# Designing a minibinder for an OST-HTH/LOTUS domain-containing protein

The target is an OST-HTH/LOTUS domain-containing protein from Bacteroidota, possibly a single domain of it.

Target sequence: KKSSKANYDKITSKDIQLISQTIEDLADDDGWAFLGDVGSLLQKKQPNFDSRNYGFAKLTPLISSIDTFEIDKRESGNGRFKLVYVRIQEKKTKKHSRRKRTV

Starting binder sequence: SPGGEEVIEVDDEDFFNKEAAEALARRIMRMFGGKLSEEARREVREFIEELLRRTKDEERKKYIRYLRENLEKLAKEAQ

This is the structural model for those sequences.
């Protein structure tokens, strides 16, 4: 999906933190935030943020490429339109599980 | 239905400016075959109302409202 050309920025942990904080600022009770608002707030927090710097034509595929985030495409207009929502995928597979032991 | 898009997936860039909103309006009209039946009008209205409800940025809302106006114009011209 991503262009193979050199000179694109790599997605860093600071980028992921920025996106995560932005989603948290906008999230509803279920943790979901509308992608359009996420994009708007990202630009206000970091004006040079642009998915194209990372080799993605749009914000949705950039977010989809990061395991931290989960995408939900919600139908509107009898399925003719999809609005994109994003949340932080809270997988706690190791923290509360068996490795520590068992409790 | 026509050979155009069966589903339109909206991304952040669709509301960056007037040109993007105009392009989206044309995509919507093409999806419905160049005119809006009463059912299509309800579907489009639901979509636009959802966009306005979900969008918090006032500048982006401006372009969503412009999309609505452009669609109304195109639908009227198609009658």
């Amino acid at each position: 999906k991503k262009s193979s050309k050199a000179n694109y920025d790599k997605i860093t942990s600071k980028d992921i933190q920025l996106i995560s904080q932005t989603i948290e600022d906008l999230a509803d009770d279920d943790g979901w935030a509308f992608l359009g608002d996420v994009g708007s707030l990202l630009q206000k927090k970091q004006p040079n943020f642009d998915s194209r710097n990372y080799g993605f034509a749009k914000l949705t595929p950039l977010i989809s490429s990061i395991d931290t985030f989960e995408i939900d495409k919600r139908e509107s207009g009898n399925g003719r339109f999809k609005l994109v929502y994003v949340r932080i995928q809270e997988k706690k597979t190791k923290k509360h599980s068996r490795r520590k032991r068992t409790v | 239905s026509p050979g155009g898009e069966e589903v339109i997936e909206v991304d952040d860039e669709d509301f960056f400016n007037k040109e993007a909103a105009e392009a989206l309006a044309r995509r919507i009209m093409r999806m419905f075959g160049g005119k809006l039946s009463e059912e299509a009008r309800r579907e489009v209205r639901e979509f636009i109302e959802e966009l306005l409800r979900r969008t918090k940025d006032e500048e982006r809302k401006k372009y969503i409202r412009y999309l609505r106006e452009n669609l109304e114009k195109l639908a009227k011209e198609a009658q």

All structures and effects on binding here are computational predictions, not measurements.

## L51F

What does L51F do in the binder's second helix? It is predicted to stabilize the complex and becomes the running best. Leucine touches only target L83, while phenylalanine also reaches target F34. The larger ring probably covers this hydrophobic patch more fully.

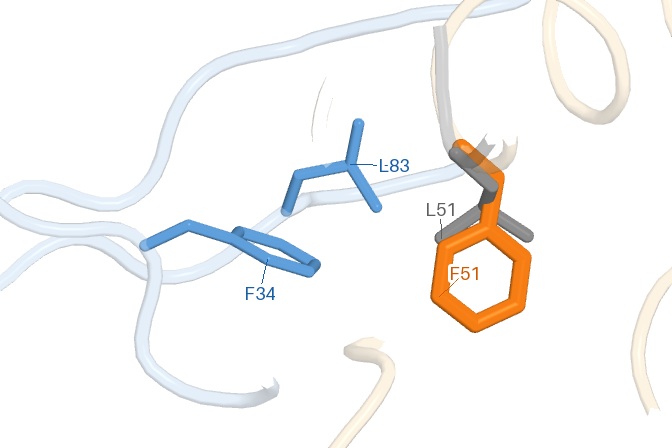
L51F beside target F34 and L83, with the old side chain gray, the new one orange and target residues blue. Each close-up shows one of several predicted models, with close polar atoms joined by dashes; the text counts only contacts that most of the models share.

## E9M

How does E9M fare in the binder's strand? The calculation disfavors it. Methionine still lies against target K73 and K82, but cannot keep glutamate's salt bridge to K73, a likely reason for the decline. Binder D11 also loses its hydrogen bonds to the target backbone.

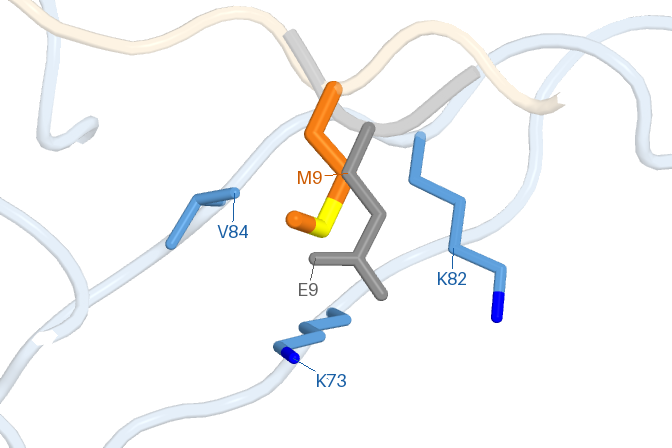
E9M with target K73, K82 and V84.

## E9Y

And E9Y at the same position? It is predicted to impair binding severely. Tyrosine contacts target K73, K82 and V84, but again the salt bridge goes. Both results suggest that negative charge matters more than extra surface beside these lysines.

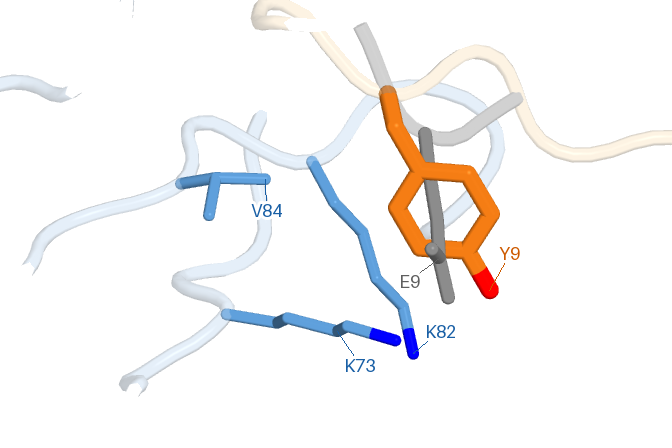
E9Y with target K73, K82 and V84.

## F47M

What follows from F47M in the second helix? Predicted binding diminishes. Phenylalanine spans target F81 and L83; methionine keeps F81 and gains a backbone hydrogen bond to target S76, but loses L83. A flexible chain seems a poor substitute for the broad ring.

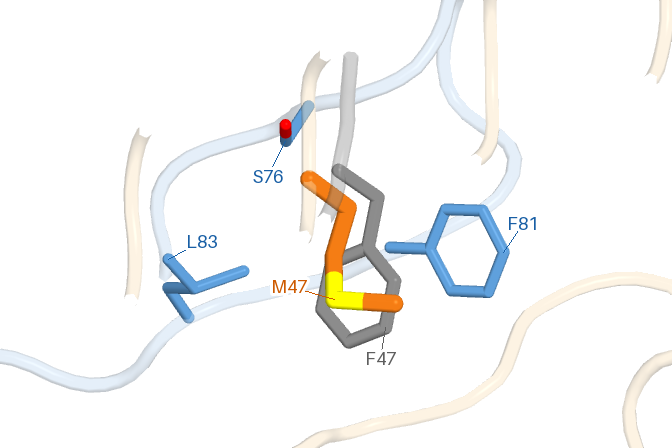
F47M with target S76, F81 and L83.

## F47L/E50L

How does F47L/E50L compare with the running best? The pair is predicted to destabilize the complex greatly. Binder L50 touches target L83 as glutamate did, while binder L47 keeps target F81 but loses L83. That loss echoes F47M, although the blame cannot be divided between the substitutions.

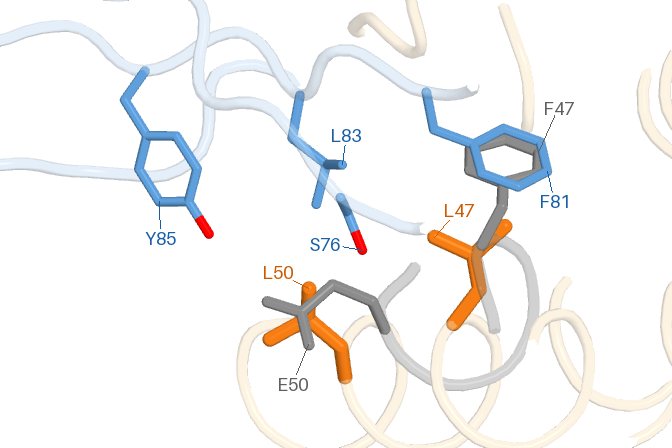
F47L/E50L with target S76, F81, L83 and Y85.

## D11M

What happens with D11M, in the loop after the binder's strand? The calculation strongly disfavors it. Aspartate hydrogen-bonds to target T60 and to the backbone of L59 and T60. Methionine makes none of these bonds, and its contacts with target L35, K58, T60 and V84 apparently cannot compensate.

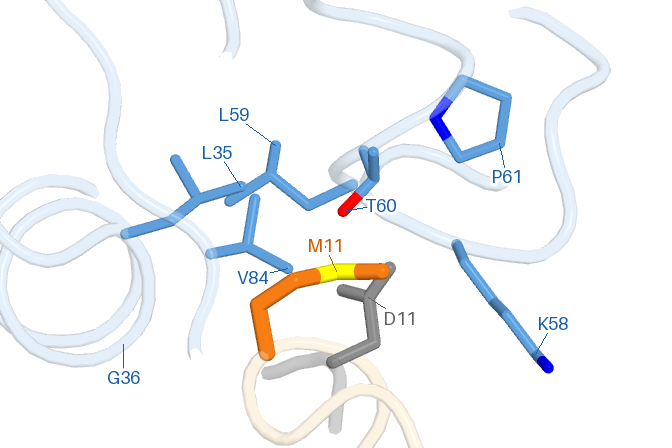
D11M with target L35, G36, K58, L59, T60, P61 and V84.

## D12Y/T55A

What comes of changing two binder loops with D12Y/T55A? The pair is predicted to boost binding and joins L51F in the running best. Binder D12 touches target G39 and L59; tyrosine adds G36, S40 and a hydrogen bond to Q43. Glycines leave room for a ring to lie close to the target helix. Binder A55 settles against target F34, which threonine only grazed. Either substitution, or both, could be responsible.

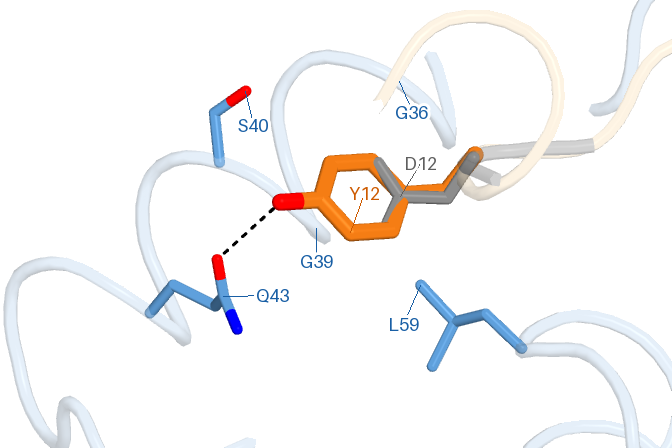
D12Y with target G36, G39, S40, Q43 and L59.

## R54A

Where does R54A, at the end of the second helix, take the design? It is predicted to improve binding and is carried forward. Arginine's contact and hydrogen bond with target Y85 disappear, and alanine meets target F34 instead. Binder F15 gains contact with target F34 and G36, and binder F51 with target L83. The small side chain may let the surrounding rings fit more closely.

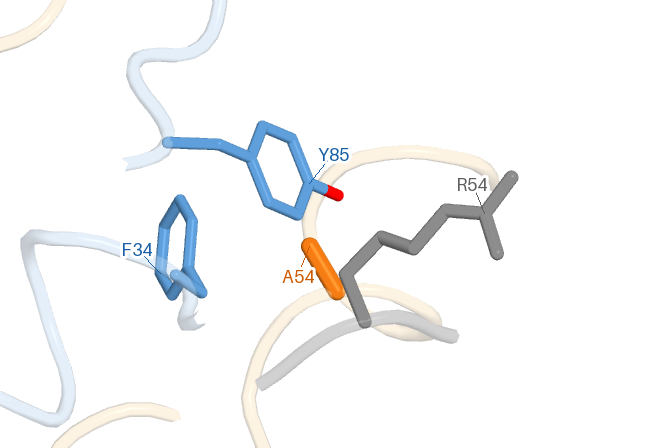
R54A with target F34 and Y85.

## K56Y

What is the effect of K56Y in the following loop? It is predicted to destabilize the complex. Tyrosine keeps the backbone hydrogen bond to target D37 and rests against that residue, but lysine's bond to the backbone of target L26 is lost. A positive charge may also suit this acidic neighborhood better.

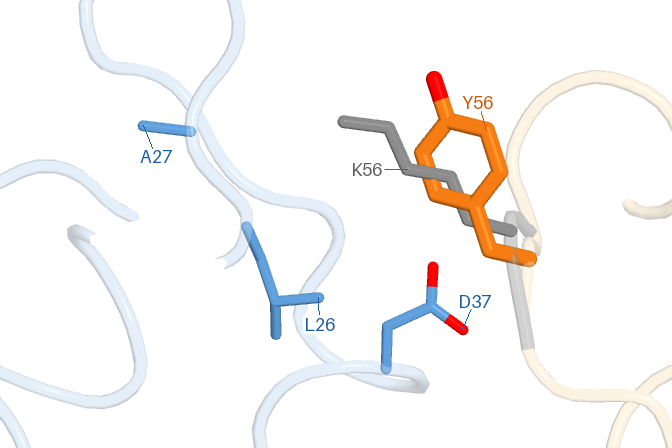
K56Y with target L26, A27 and D37.

## E6W

Does E6W, just before the binder's strand, matter? Predicted binding hardly changes, so the running best stands. Glutamate only brushes target R80. The new hydrogen bond to R80 comes from the binder's backbone, suggesting that the ring itself adds little.

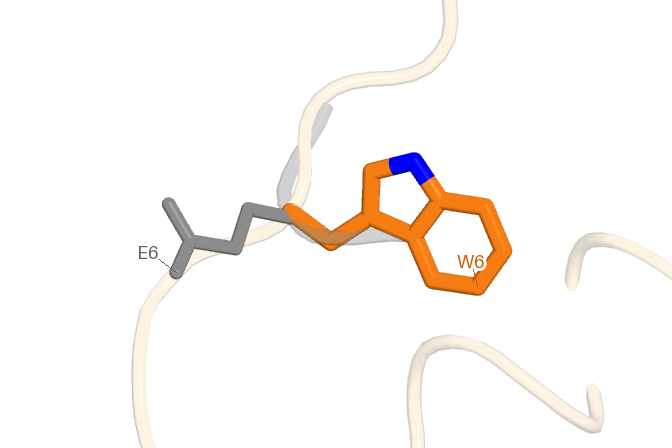
E6W, with no target residue close enough to be drawn.

## A54Y

How does the calculation treat A54Y? It disfavors the substitution. Alanine's contact with target F34 gives way to glancing contacts with target D37 and Y85, and binder F51 loses target L83. The ring probably disturbs the close fit that alanine allows.

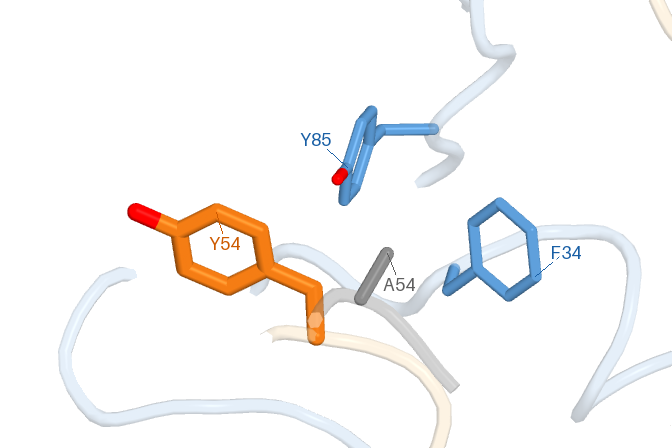
A54Y with target F34 and Y85.

## V44T/D57T

What does V44T/D57T bring? Predicted stability is about the same, and neither substitution is kept. Binder position 44, in the second helix, only skims target F81 either way. In the loop, binder T57 gives up aspartate's hydrogen bond to target S40 and salt bridge to target K44, while adding a bond to target D37. Binder E59 takes over both lost interactions, which may offset the change.

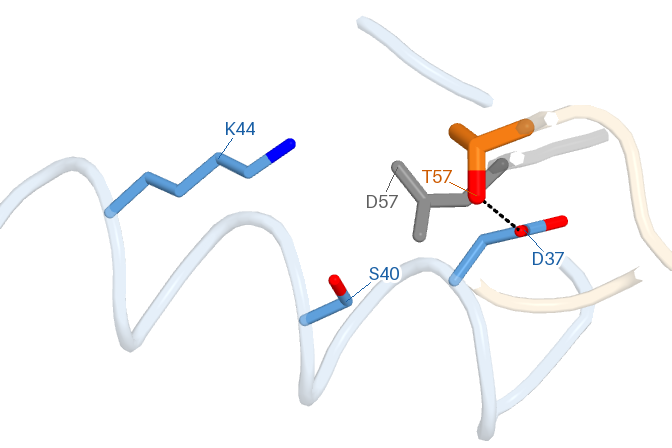
D57T with target D37, S40 and K44.

## R27N

How does R27N play out in the binder's first helix? It leaves predicted binding essentially unchanged and is set aside. Arginine sits near the like charge of target K58, whereas asparagine has no lasting target contact. Any repulsion relieved appears minor.

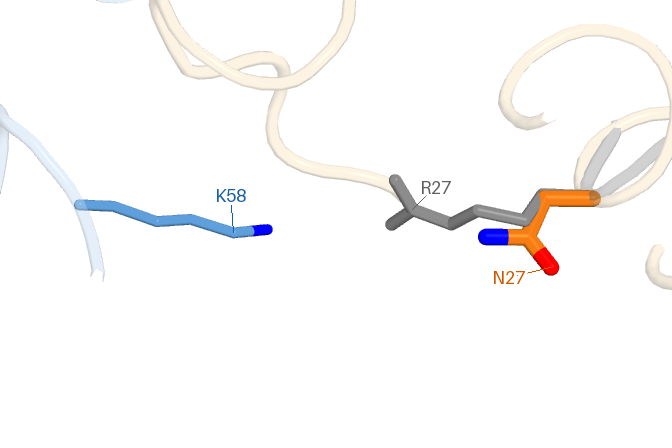
R27N with target K58.

## F51Y

What difference does F51Y make? The calculation sees almost none, so phenylalanine stays. Tyrosine loses target L83 but retains target F34. Since leucine touched only L83 and fared worse than phenylalanine, a ring reaching F34 seems to be the useful feature.

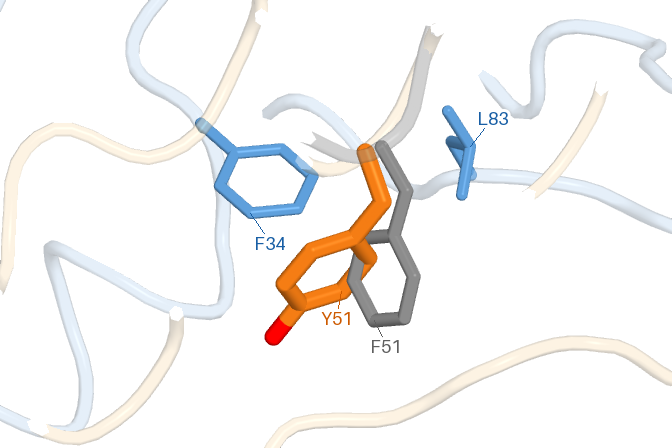
F51Y with target F34 and L83.

## E46S

What about E46S in the second helix? It is predicted to be roughly neutral and is not adopted. Glutamate leans on target G77, while the shorter serine scarcely reaches target S76 and G77. This loop contact appears dispensable.

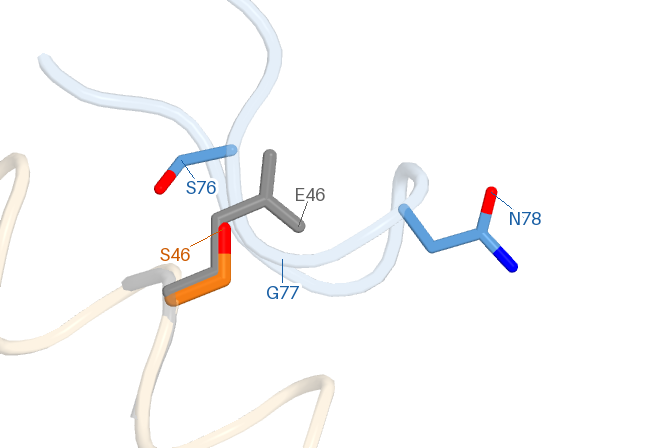
E46S with target S76, G77 and N78.

## A54W

How does A54W turn out? It is predicted to impair binding. Tryptophan contacts target D28, F34 and Y85 and hydrogen-bonds to Y85, yet binder F15 loses target F34 and G36. Arginine, tyrosine and tryptophan all trail alanine here, suggesting that bulk costs more than added contacts repay.

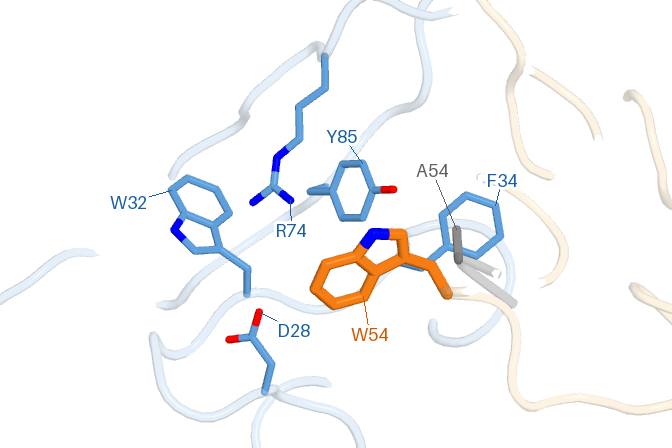
A54W with target D28, W32, F34, R74 and Y85.

## The final design

The best design overall carries D12Y/L51F/R54A/T55A. Its interface is predicted with confidence, and the calculation favors it far above the starting design.

Final binder sequence: SPGGEEVIEVDYEDFFNKEAAEALARRIMRMFGGKLSEEARREVREFIEEFLRAAKDEERKKYIRYLRENLEKLAKEAQ

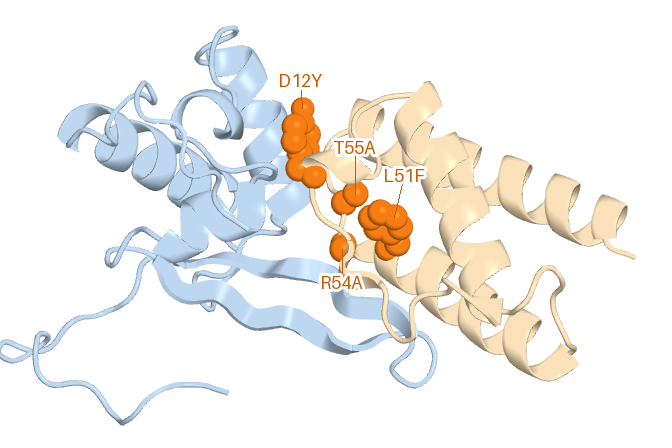
The final complex, with the target pale blue, the binder pale orange and side chains that differ from the start as orange spheres.

## What this target wants from a binder

The modelled interface rests on a binder strand, where I8 and V10 form backbone hydrogen bonds along target R80 and K82, and on a helix covering target F34, F81 and L83. On that helix, the predictions favor phenylalanine at binder position 47, phenylalanine or tyrosine at 51, and a small alanine at 54. Tyrosine at binder position 12, against the target helix, and alanine at 55, against target F34, are favored as a pair.

The predictions also favor keeping particular polar partners: binder E9 for target K73, binder D11 for target T60 and the nearby backbone, and binder K56 for the backbone of target L26. They argue against trading these for hydrophobic or aromatic side chains, replacing the ring at binder position 47 with an aliphatic chain, or adding bulk at 54. Binder positions 6, 27 and 46, and 44 and 57 together, tolerate the substitutions tried without predicted gain.